Side-chain changes in an antibody against a Spirosoma LytTR regulator

The target was a LytTR family transcriptional regulator from Spirosoma, possibly a single domain of the full protein. Its site combined exposed strands, neighbouring loops and helical segments, including the C-terminal end. Structures and effects on binding were all computed, with outcomes reflecting how a structure prediction model judged each interface rather than any measurement.

Target sequence: MTSASAPNAIKLPSISDPVAIDFITYLEGYGNYTRVYQQAKSTPLVISQTLKWFEDQLPAFIRTHKSMMVNPSYVATISQGDDARTIRLKLVDGSWISVSRRRADLVRGKLTTLRR

Starting antibody Fv, numbered sequentially along each chain: VH: EVQLQQSGVELVRAGSSVKMSCKASGYTITSGAMNWVKQRPGQGLEWIGYNYPKVRYITYNEKFKGKTTLTVDKSSNTAYMQLRSLTSEDSAVYFCARGAPITLLLSMGYWGQGTTLTVSS VL: DIQMTQIPSSLSASLGDRVSISCRASQDIYNDLNWYQQKPDGTIKLLIYFANRLFSGVPSRFSGSGSGTDYSLTISNLEQEDIATYFCQQGDGIPLTFGGGTKLEIK

Modelled complex:
């Protein structure tokens, strides 16, 4: 029996077991709730915490929009519309993630800074 | 510098299997996605799929599902592609290619030199 | 699948010329379009990504343009080393698909 390593999991309200952070693909806020999407699961967890709370808990994730935050490990590519600030992210599963215009340069920078 | 060194020429009989390698240097193989691409003689390029070990995600072109298995060996920093039930249609050069920047999977910035596969009847 | 139509299939030009290669997608690909060069020895290099961004180490005489479904690669001041086959590739949808290629020759 394997046990989860504490640093790579998050304890969520109303969820009995900690959730593996590496399996969280993106988060969507609405009001006082956040939908937590996970790899290979079609139904998100609905958590009574704001997206801001998750942003504080998940510093490696990228806040792309007032209502969207993404795990950069699941981003497959960036799609650009009519100009350089009109972008969206496409995840490995084909999902789209919205990026606000004011965040576009920051998000692109975080995702396209070459390390090789 | 990032480099991808592929295994050498393969001559195999129809009906058998082959496993090709793509050894990475200059980065850790598990941190990026490895794409595989087929090129038949005198023809264009055909994407096979990618293996992205960081999140244990493997995606295949539907045409190659059942034909192809993509794996990675972390200890040797090497990606592998196995082709099974070989036919003459599998005779081609096969490339491995990594996305660049490493966090973007589908703009293939670093390419191996290719492995030539010839399938005899 | 997203079909990529590349025109022309072959091209003959003189040193110093400016040439352009066209690539059309069967649907909008949102500038997720890459250009590759395959040298006669078979080696492949990325030239342009996201339609118009020059990859590291690529000479500035290469440029990309376009949006929506229509894209082009331009090579200014053609040099001998530019003898190659050029491919476009869309990254917007799985499966990734390539154009049929443009073989460039110097006359």
């Amino acid at each position: 029996m394997t046990s989860a390593s504490a640093p790579n999991a998050i304890k969520l309200p109303s969820i009995s077991d900690p959730v593996a952070i590496d399996f969280i693909t993106y988060l969507e806020g609405y009001g006082n709730y956040t939908r937590v999407y996970q790899q290979a699961k079609s139904t998100p967890l609905v958590i009574s915490q704001t997206l801001k709370w998750f942003e504080d808990q998940l510093p490696a994730f990228i806040r792309t929009h007032k209502s969207m935050m993404v795990n950069p490990s699941y981003v497959a590519t960036i799609s650009q519309g009519d100009d350089a600030r009109t972008i969206r992210l496409k995840l490995v599963d084909g999902s789209w993630i919205s990026v606000s215009r004011r965040r576009a340069d920051l998000v692109r920078g975080k995702l396209t800074t070459l390390r090789r | 510098e990032v480099q991808l060194q592929q295994s050498g020429v393969e001559l195999v009989r129809a009906g058998s299997s082959v496993k090709m390698s793509c050894k990475a240097s200059g980065y850790t193989i598990t941190s990026g996605a490895m794409n595989w691409v087929k090129q038949r003689p005198g023809q264009g390029l055909e994407w096979i799929g990618y293996n992205y070990p960081k999140v244990r995600y493997i995606t295949y072109n539907e045409k190659f599902k059942g034909k192809t298995t993509l794996t990675v060996d972390k200890s040797s920093n090497t990606a592998y592609m196995q082709l099974r039930s070989l036919t003459s249609e599998d005779s081609a050069v096969y490339f491995c290619a990594r996305g660049a920047p490493i966090t973007l999977l589908l703009s293939m910035g670093y390419w191996g030199q290719g492995t030539t596969l010839t399938v005899s009847s | 699948d997203i079909q990529m139509t590349q025109i022309p299939s072959s091209l003959s030009a003189s040193l110093g010329d400016r040439v352009s290669i066209s690539c059309r997608a069967s649907q909008d690909i949102y500038n997720d379009l890459n250009w590759y060069q395959q040298k006669p020895d078979g080696t492949i290099k990325l030239l342009i990504y996201f339609a118009n961004r020059l990859f590291s180490g690529v000479p500035s005489r290469f440029s990309g343009s376009g949006s929506g479904t229509d894209y082009s690669l331009t090579i200014s001041n053609l040099e001998q080393e530019d003898i190659a086959t050029y491919f476009c590739q869309q990254g917007d949808g799985i499966p990734l698909t390539f154009g049929g290629g443009t073989k460039l020759e110097i006359k």

In the first round, light-chain D92W made the modelled interface deteriorate sharply. Asp92, in CDR-L3, had formed a salt bridge with the target's Lys90. Tryptophan kept a backbone hydrogen bond to that lysine and lay against the target's Ser79 and Trp96, but the salt bridge disappeared, as did the bond from heavy-chain Thr103 to the target's Leu111. The bulky ring probably suited this polar spot poorly.

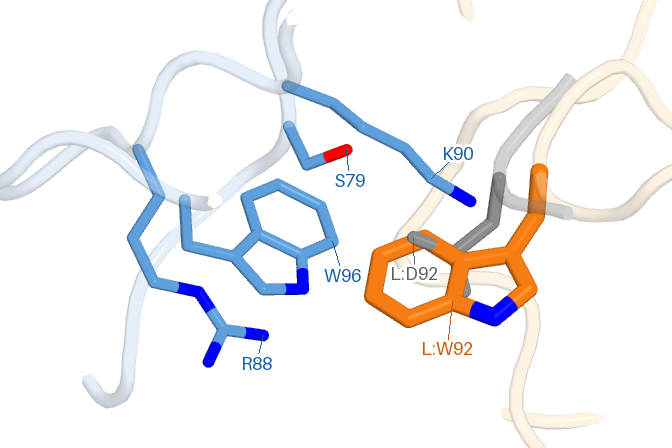
Light-chain D92W, with the old side chain in gray, the new in orange, and target Ser79, Arg88, Lys90 and Trp96 in blue. In every panel, a dashed line is a polar contact in that particular model; a bond that most other predictions lack is treated as absent in the text.

Heavy-chain L105P, tried next on the starting design, was computed to be highly unfavorable. Leu105, in CDR-H3, had rested on the target's Ala76 and shared a backbone hydrogen bond with it. The variant could not be placed reliably, perhaps because proline restricts the loop's shape and has no amide hydrogen to donate.

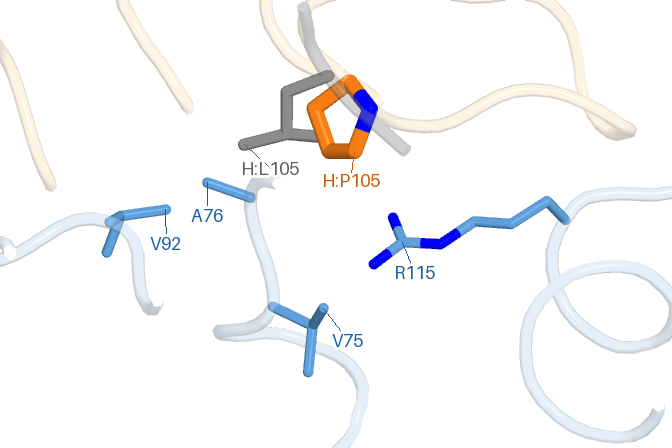
Heavy-chain L105P beside target Val75, Ala76, Val92 and Arg115.

With light-chain Y30L/N31P, predicted affinity was much lower, and the starting design stayed. In CDR-L1, Tyr30 had covered the target's Ser79 and Gln80 and bonded to the latter backbone to backbone, whereas Asn31 only grazed the surface. No dependable pose emerged, and either the lost ring or a stiffened loop could have been responsible.

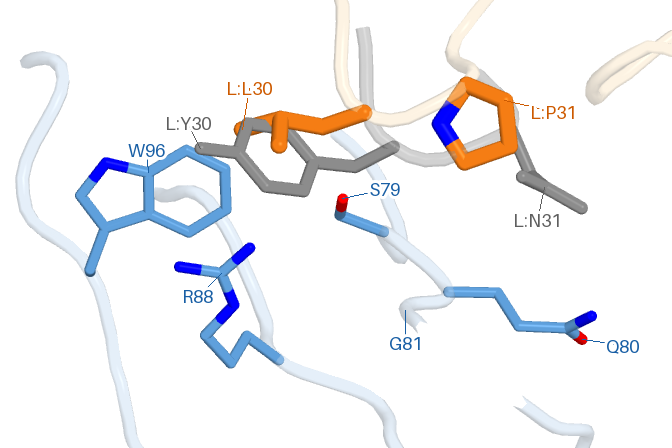
Light-chain Y30L/N31P near target Ser79, Gln80 and Gly81.

The fourth round, heavy-chain R56G/light-chain G91D, was computed to be unfavorable and was discarded. These positions had only marginal contact, before and after, with the target's Gln39 and Thr77 respectively. Elsewhere contacts were gained and lost, with heavy-chain Lys54 giving up its hydrogen bond to the target's Ser73, but no clear cause stood out.

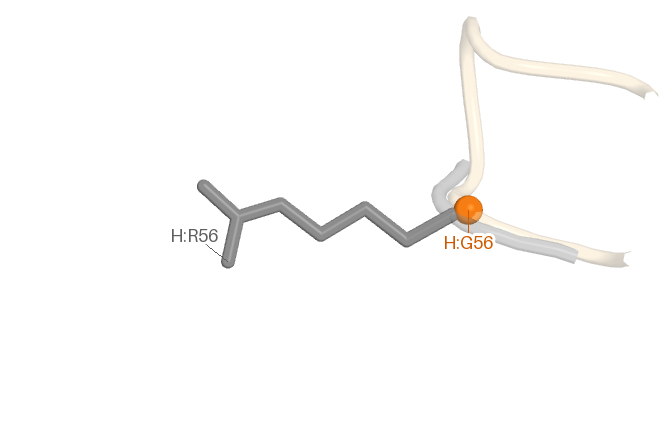
Heavy-chain R56G, with no target residue close enough to be drawn.

Heavy-chain V55I improved the modelled interface and became the running best. This CDR-H2 residue kept its backbone hydrogen bond to the target's Gln39 and its contact with Tyr74, while trading the target's Ser73 for Val92. The extra carbon plausibly fitted that nonpolar patch better. The gain came even though heavy-chain Leu105 lost its backbone bond to the target's Ala76.

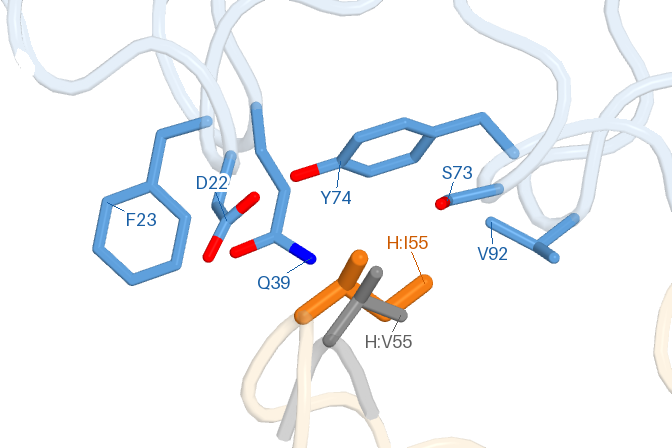
Heavy-chain V55I among target Gln39, Ser73, Tyr74 and Val92.

Heavy-chain Y50F/I55W/L105V followed, and predicted affinity fell far below that of the running best. Tyr50 had hardly reached the target's Val92, while Ile55 and Leu105 had sat against the target's Tyr74 and Ala76 respectively. The variant had no trustworthy pose. Tryptophan may have been too large, or branched valine awkward in CDR-H3, but the changes could not be separated.

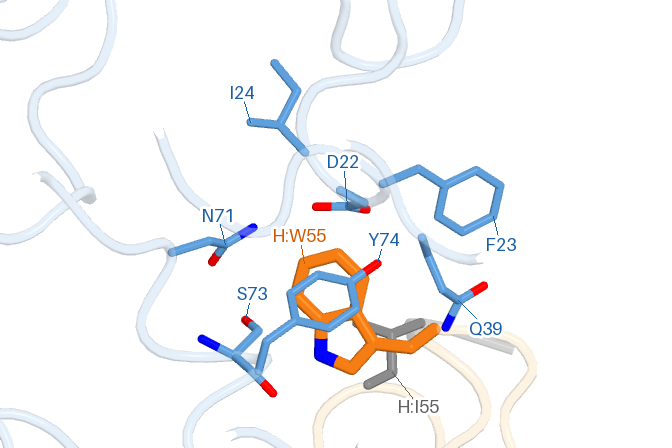
Heavy-chain I55W, laid onto the earlier design's pose, near target Phe23, Gln39, Ser73 and Tyr74.

In round seven, heavy-chain Y57L/L104E was computed to be favorable and was carried forward. Leu57 still touched the target's Val92, though without tyrosine's hydrogen bond. Leu104 had by then been only loosely engaged, whereas glutamate hydrogen-bonded to the target's Thr77 and the backbone of Ile78, suggesting that this strand suited a polar partner. The pose also shifted, and heavy-chain Arg56 gained a salt bridge with the target's Asp22. Neither change could be credited alone.

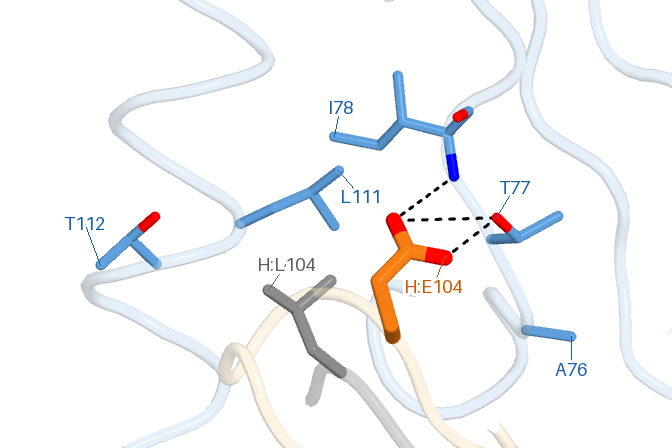
Heavy-chain L104E alongside target Ala76, Thr77 and Ile78.

Predicted affinity was higher with heavy-chain I102L/light-chain F55Y/light-chain D92S, and all three entered the running best. Leu102 retained isoleucine's contacts with the target's Thr112 and Arg115 and added Arg116, while heavy-chain Ser31 gained hydrogen bonds to the backbone of both arginines. Light-chain position 55 made no lasting contact in either form. Ser92 replaced the salt bridge to the target's Lys90 with a hydrogen bond, so tryptophan's earlier penalty probably reflected more than lost charge. Individual contributions remained unresolved.

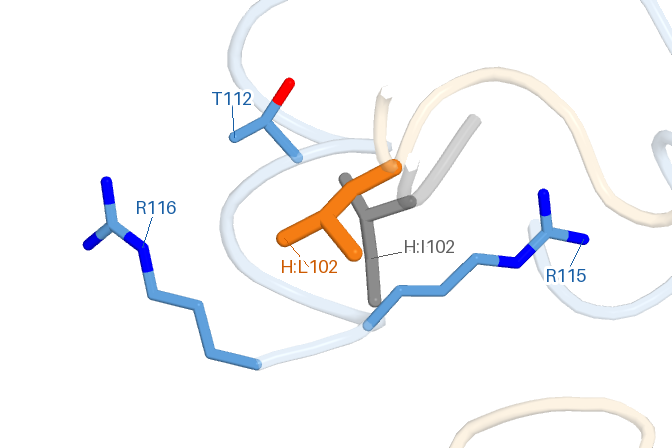
Heavy-chain I102L against target Thr112, Arg115 and Arg116.

Under heavy-chain R56V/light-chain R53Y, the modelled interface deteriorated greatly, and the pair was dropped. Val56 still met the target's Phe23 but could not pair with Asp22, which heavy-chain Lys54 took over. In CDR-L2, Tyr53 lacked arginine's contact with the target's Gln80. The pose moved, and heavy-chain Ser31 lost its hold on the target's C-terminal end.

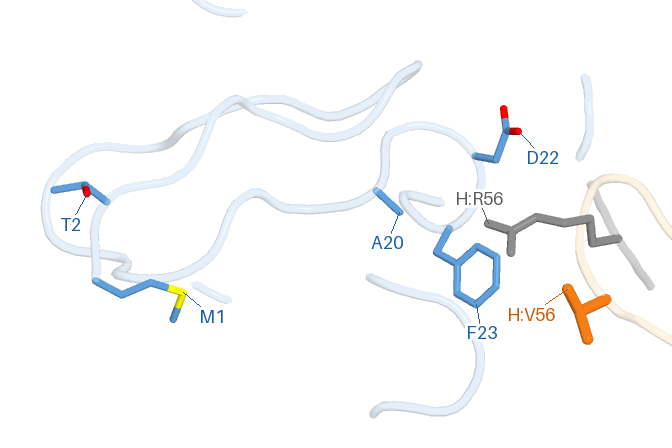
Heavy-chain R56V near target Ala20, Asp22 and Phe23.

Round ten, heavy-chain S31D/heavy-chain P53A/light-chain R53N, proved strongly unfavorable in the computation and was not kept. Asp31, in CDR-H1, lost serine's bonds to the target's Arg115 and Arg116, and light-chain Asn53 no longer reached the target's Gln80. Heavy-chain position 53 had no stable contact either way. A new salt bridge between heavy-chain Glu104 and the target's Arg115 evidently did not compensate.

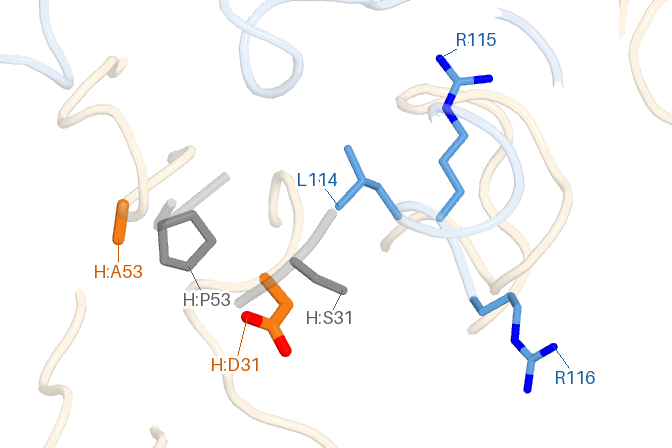
Heavy-chain S31D/P53A with target Leu114, Arg115 and Arg116.

Heavy-chain S31D alone gave lower predicted affinity than the running best, though the drop was smaller. Aspartate might seem a natural partner for the target's Arg115 and Arg116, yet it only brushed them. Serine had bonded to their backbone, where a small hydroxyl presumably served better than a carboxylate. Heavy-chain Tyr52 and Arg98 also lost their hydrogen bonds to the target's Arg115.

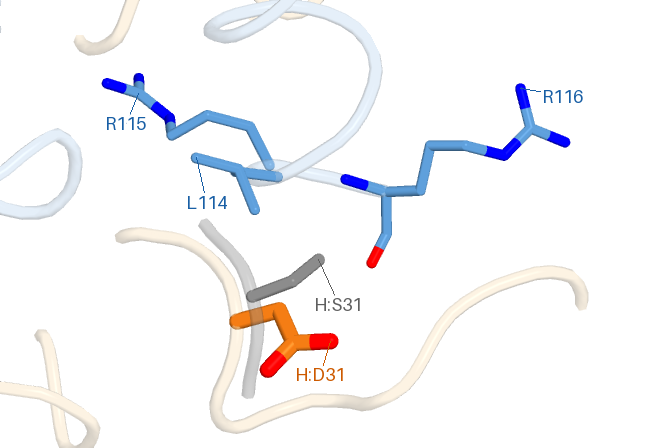
Heavy-chain S31D facing target Leu114, Arg115 and Arg116.

The modelled interface also deteriorated with heavy-chain S31D/E104Q, leaving the running best in place. Asp31 again made little contact. Gln104 kept the bond to the target's Ile78 backbone and still lay against Thr77, but lost the hydrogen bond to that threonine. Since the outcome resembled that of S31D alone, it did not show that glutamate's charge was needed.

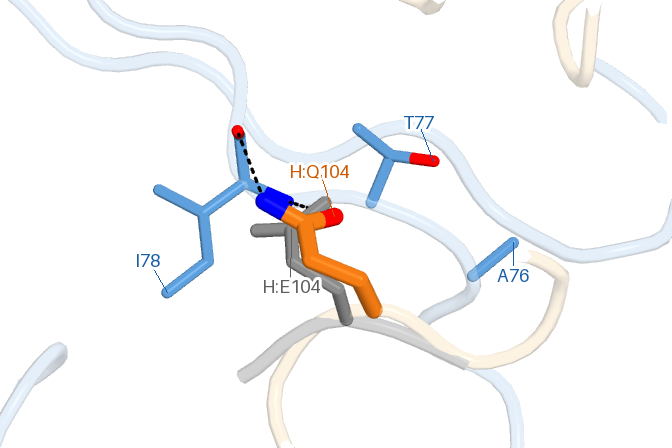
Heavy-chain E104Q beside target Ala76, Thr77 and Ile78.

Heavy-chain Y52L left predicted affinity essentially unchanged and was not adopted. Tyr52, in CDR-H2, had hydrogen-bonded to the target's Arg115 and Ser73 backbone, whereas leucine scarcely reached the surface. New contacts from heavy-chain Thr103 and Leu105, to the target's Arg115 and Val75 respectively, may have offset the loss.

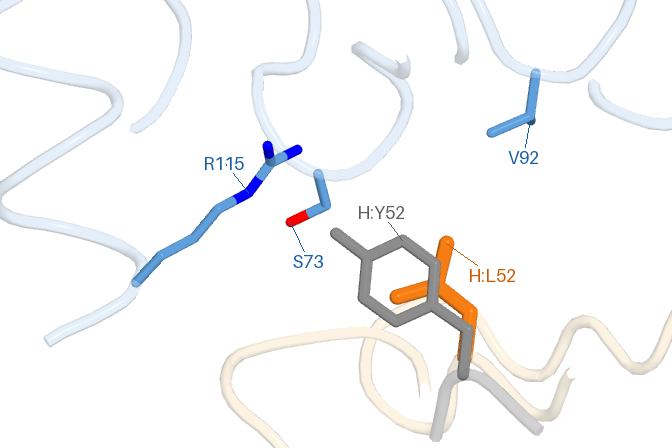
Heavy-chain Y52L near target Ser73, Val92 and Arg115.

Light-chain R53Y on its own was computed to be markedly unfavorable. Tyrosine gave up arginine's contact with the target's Gln80 and only skimmed Arg108, while the distant heavy-chain Ser31 again lost its bonds. Arginine may therefore have helped set the overall pose, although the local contacts did not explain so large an effect. This change alone could account for the decline in round nine.

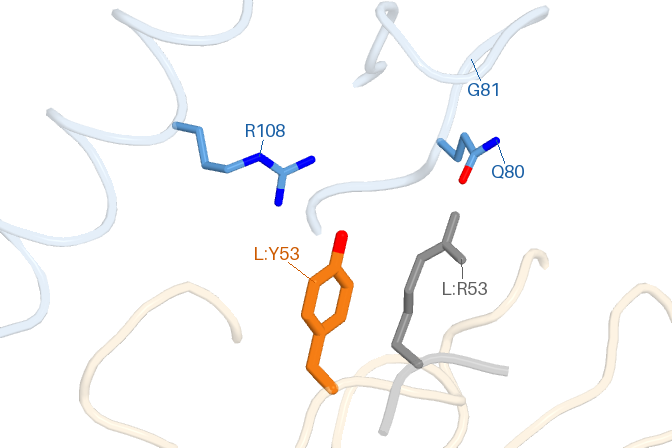
Light-chain R53Y near target Gln80, Gly81 and Arg108.

The best design overall was that of round eight, carrying heavy-chain V55I/Y57L/I102L/L104E and light-chain F55Y/D92S. Its interface was confidently modelled, and its predicted affinity was much higher than at the start.

Final design: VH: EVQLQQSGVELVRAGSSVKMSCKASGYTITSGAMNWVKQRPGQGLEWIGYNYPKIRLITYNEKFKGKTTLTVDKSSNTAYMQLRSLTSEDSAVYFCARGAPLTELLSMGYWGQGTTLTVSS VL: DIQMTQIPSSLSASLGDRVSISCRASQDIYNDLNWYQQKPDGTIKLLIYFANRLYSGVPSRFSGSGSGTDYSLTISNLEQEDIATYFCQQGSGIPLTFGGGTKLEIK

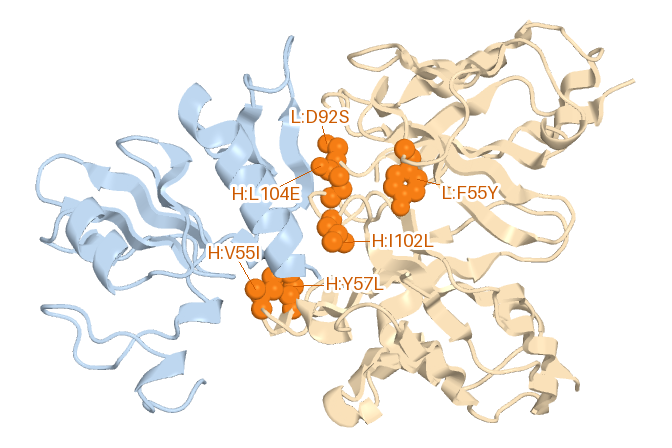
The final complex, with the target in pale blue, the binder in pale orange and side chains differing from the start as orange spheres.

The predictions favored a binder that spanned the target's strand from Ala76 to Gln80, its C-terminal end and the patch around Tyr74. Along the strand, they supported keeping heavy-chain Leu105 and light-chain Arg53, and less certainly light-chain Tyr30. At the C-terminal end they favored a small hydroxyl at heavy-chain 31, and against the target's Tyr74 an isoleucine at heavy-chain 55. Leucine at heavy-chain 102, a polar hydrogen-bonding side chain at heavy-chain 104 and a small polar one at light-chain 92 were supported only in combinations. Heavy-chain Arg56 complemented the target's Asp22 but was never tested alone, and heavy-chain Tyr52 appeared replaceable. The changes to avoid, on these predictions, were proline at heavy-chain 105, aspartate at heavy-chain 31, tyrosine at light-chain 53 and tryptophan at light-chain 92.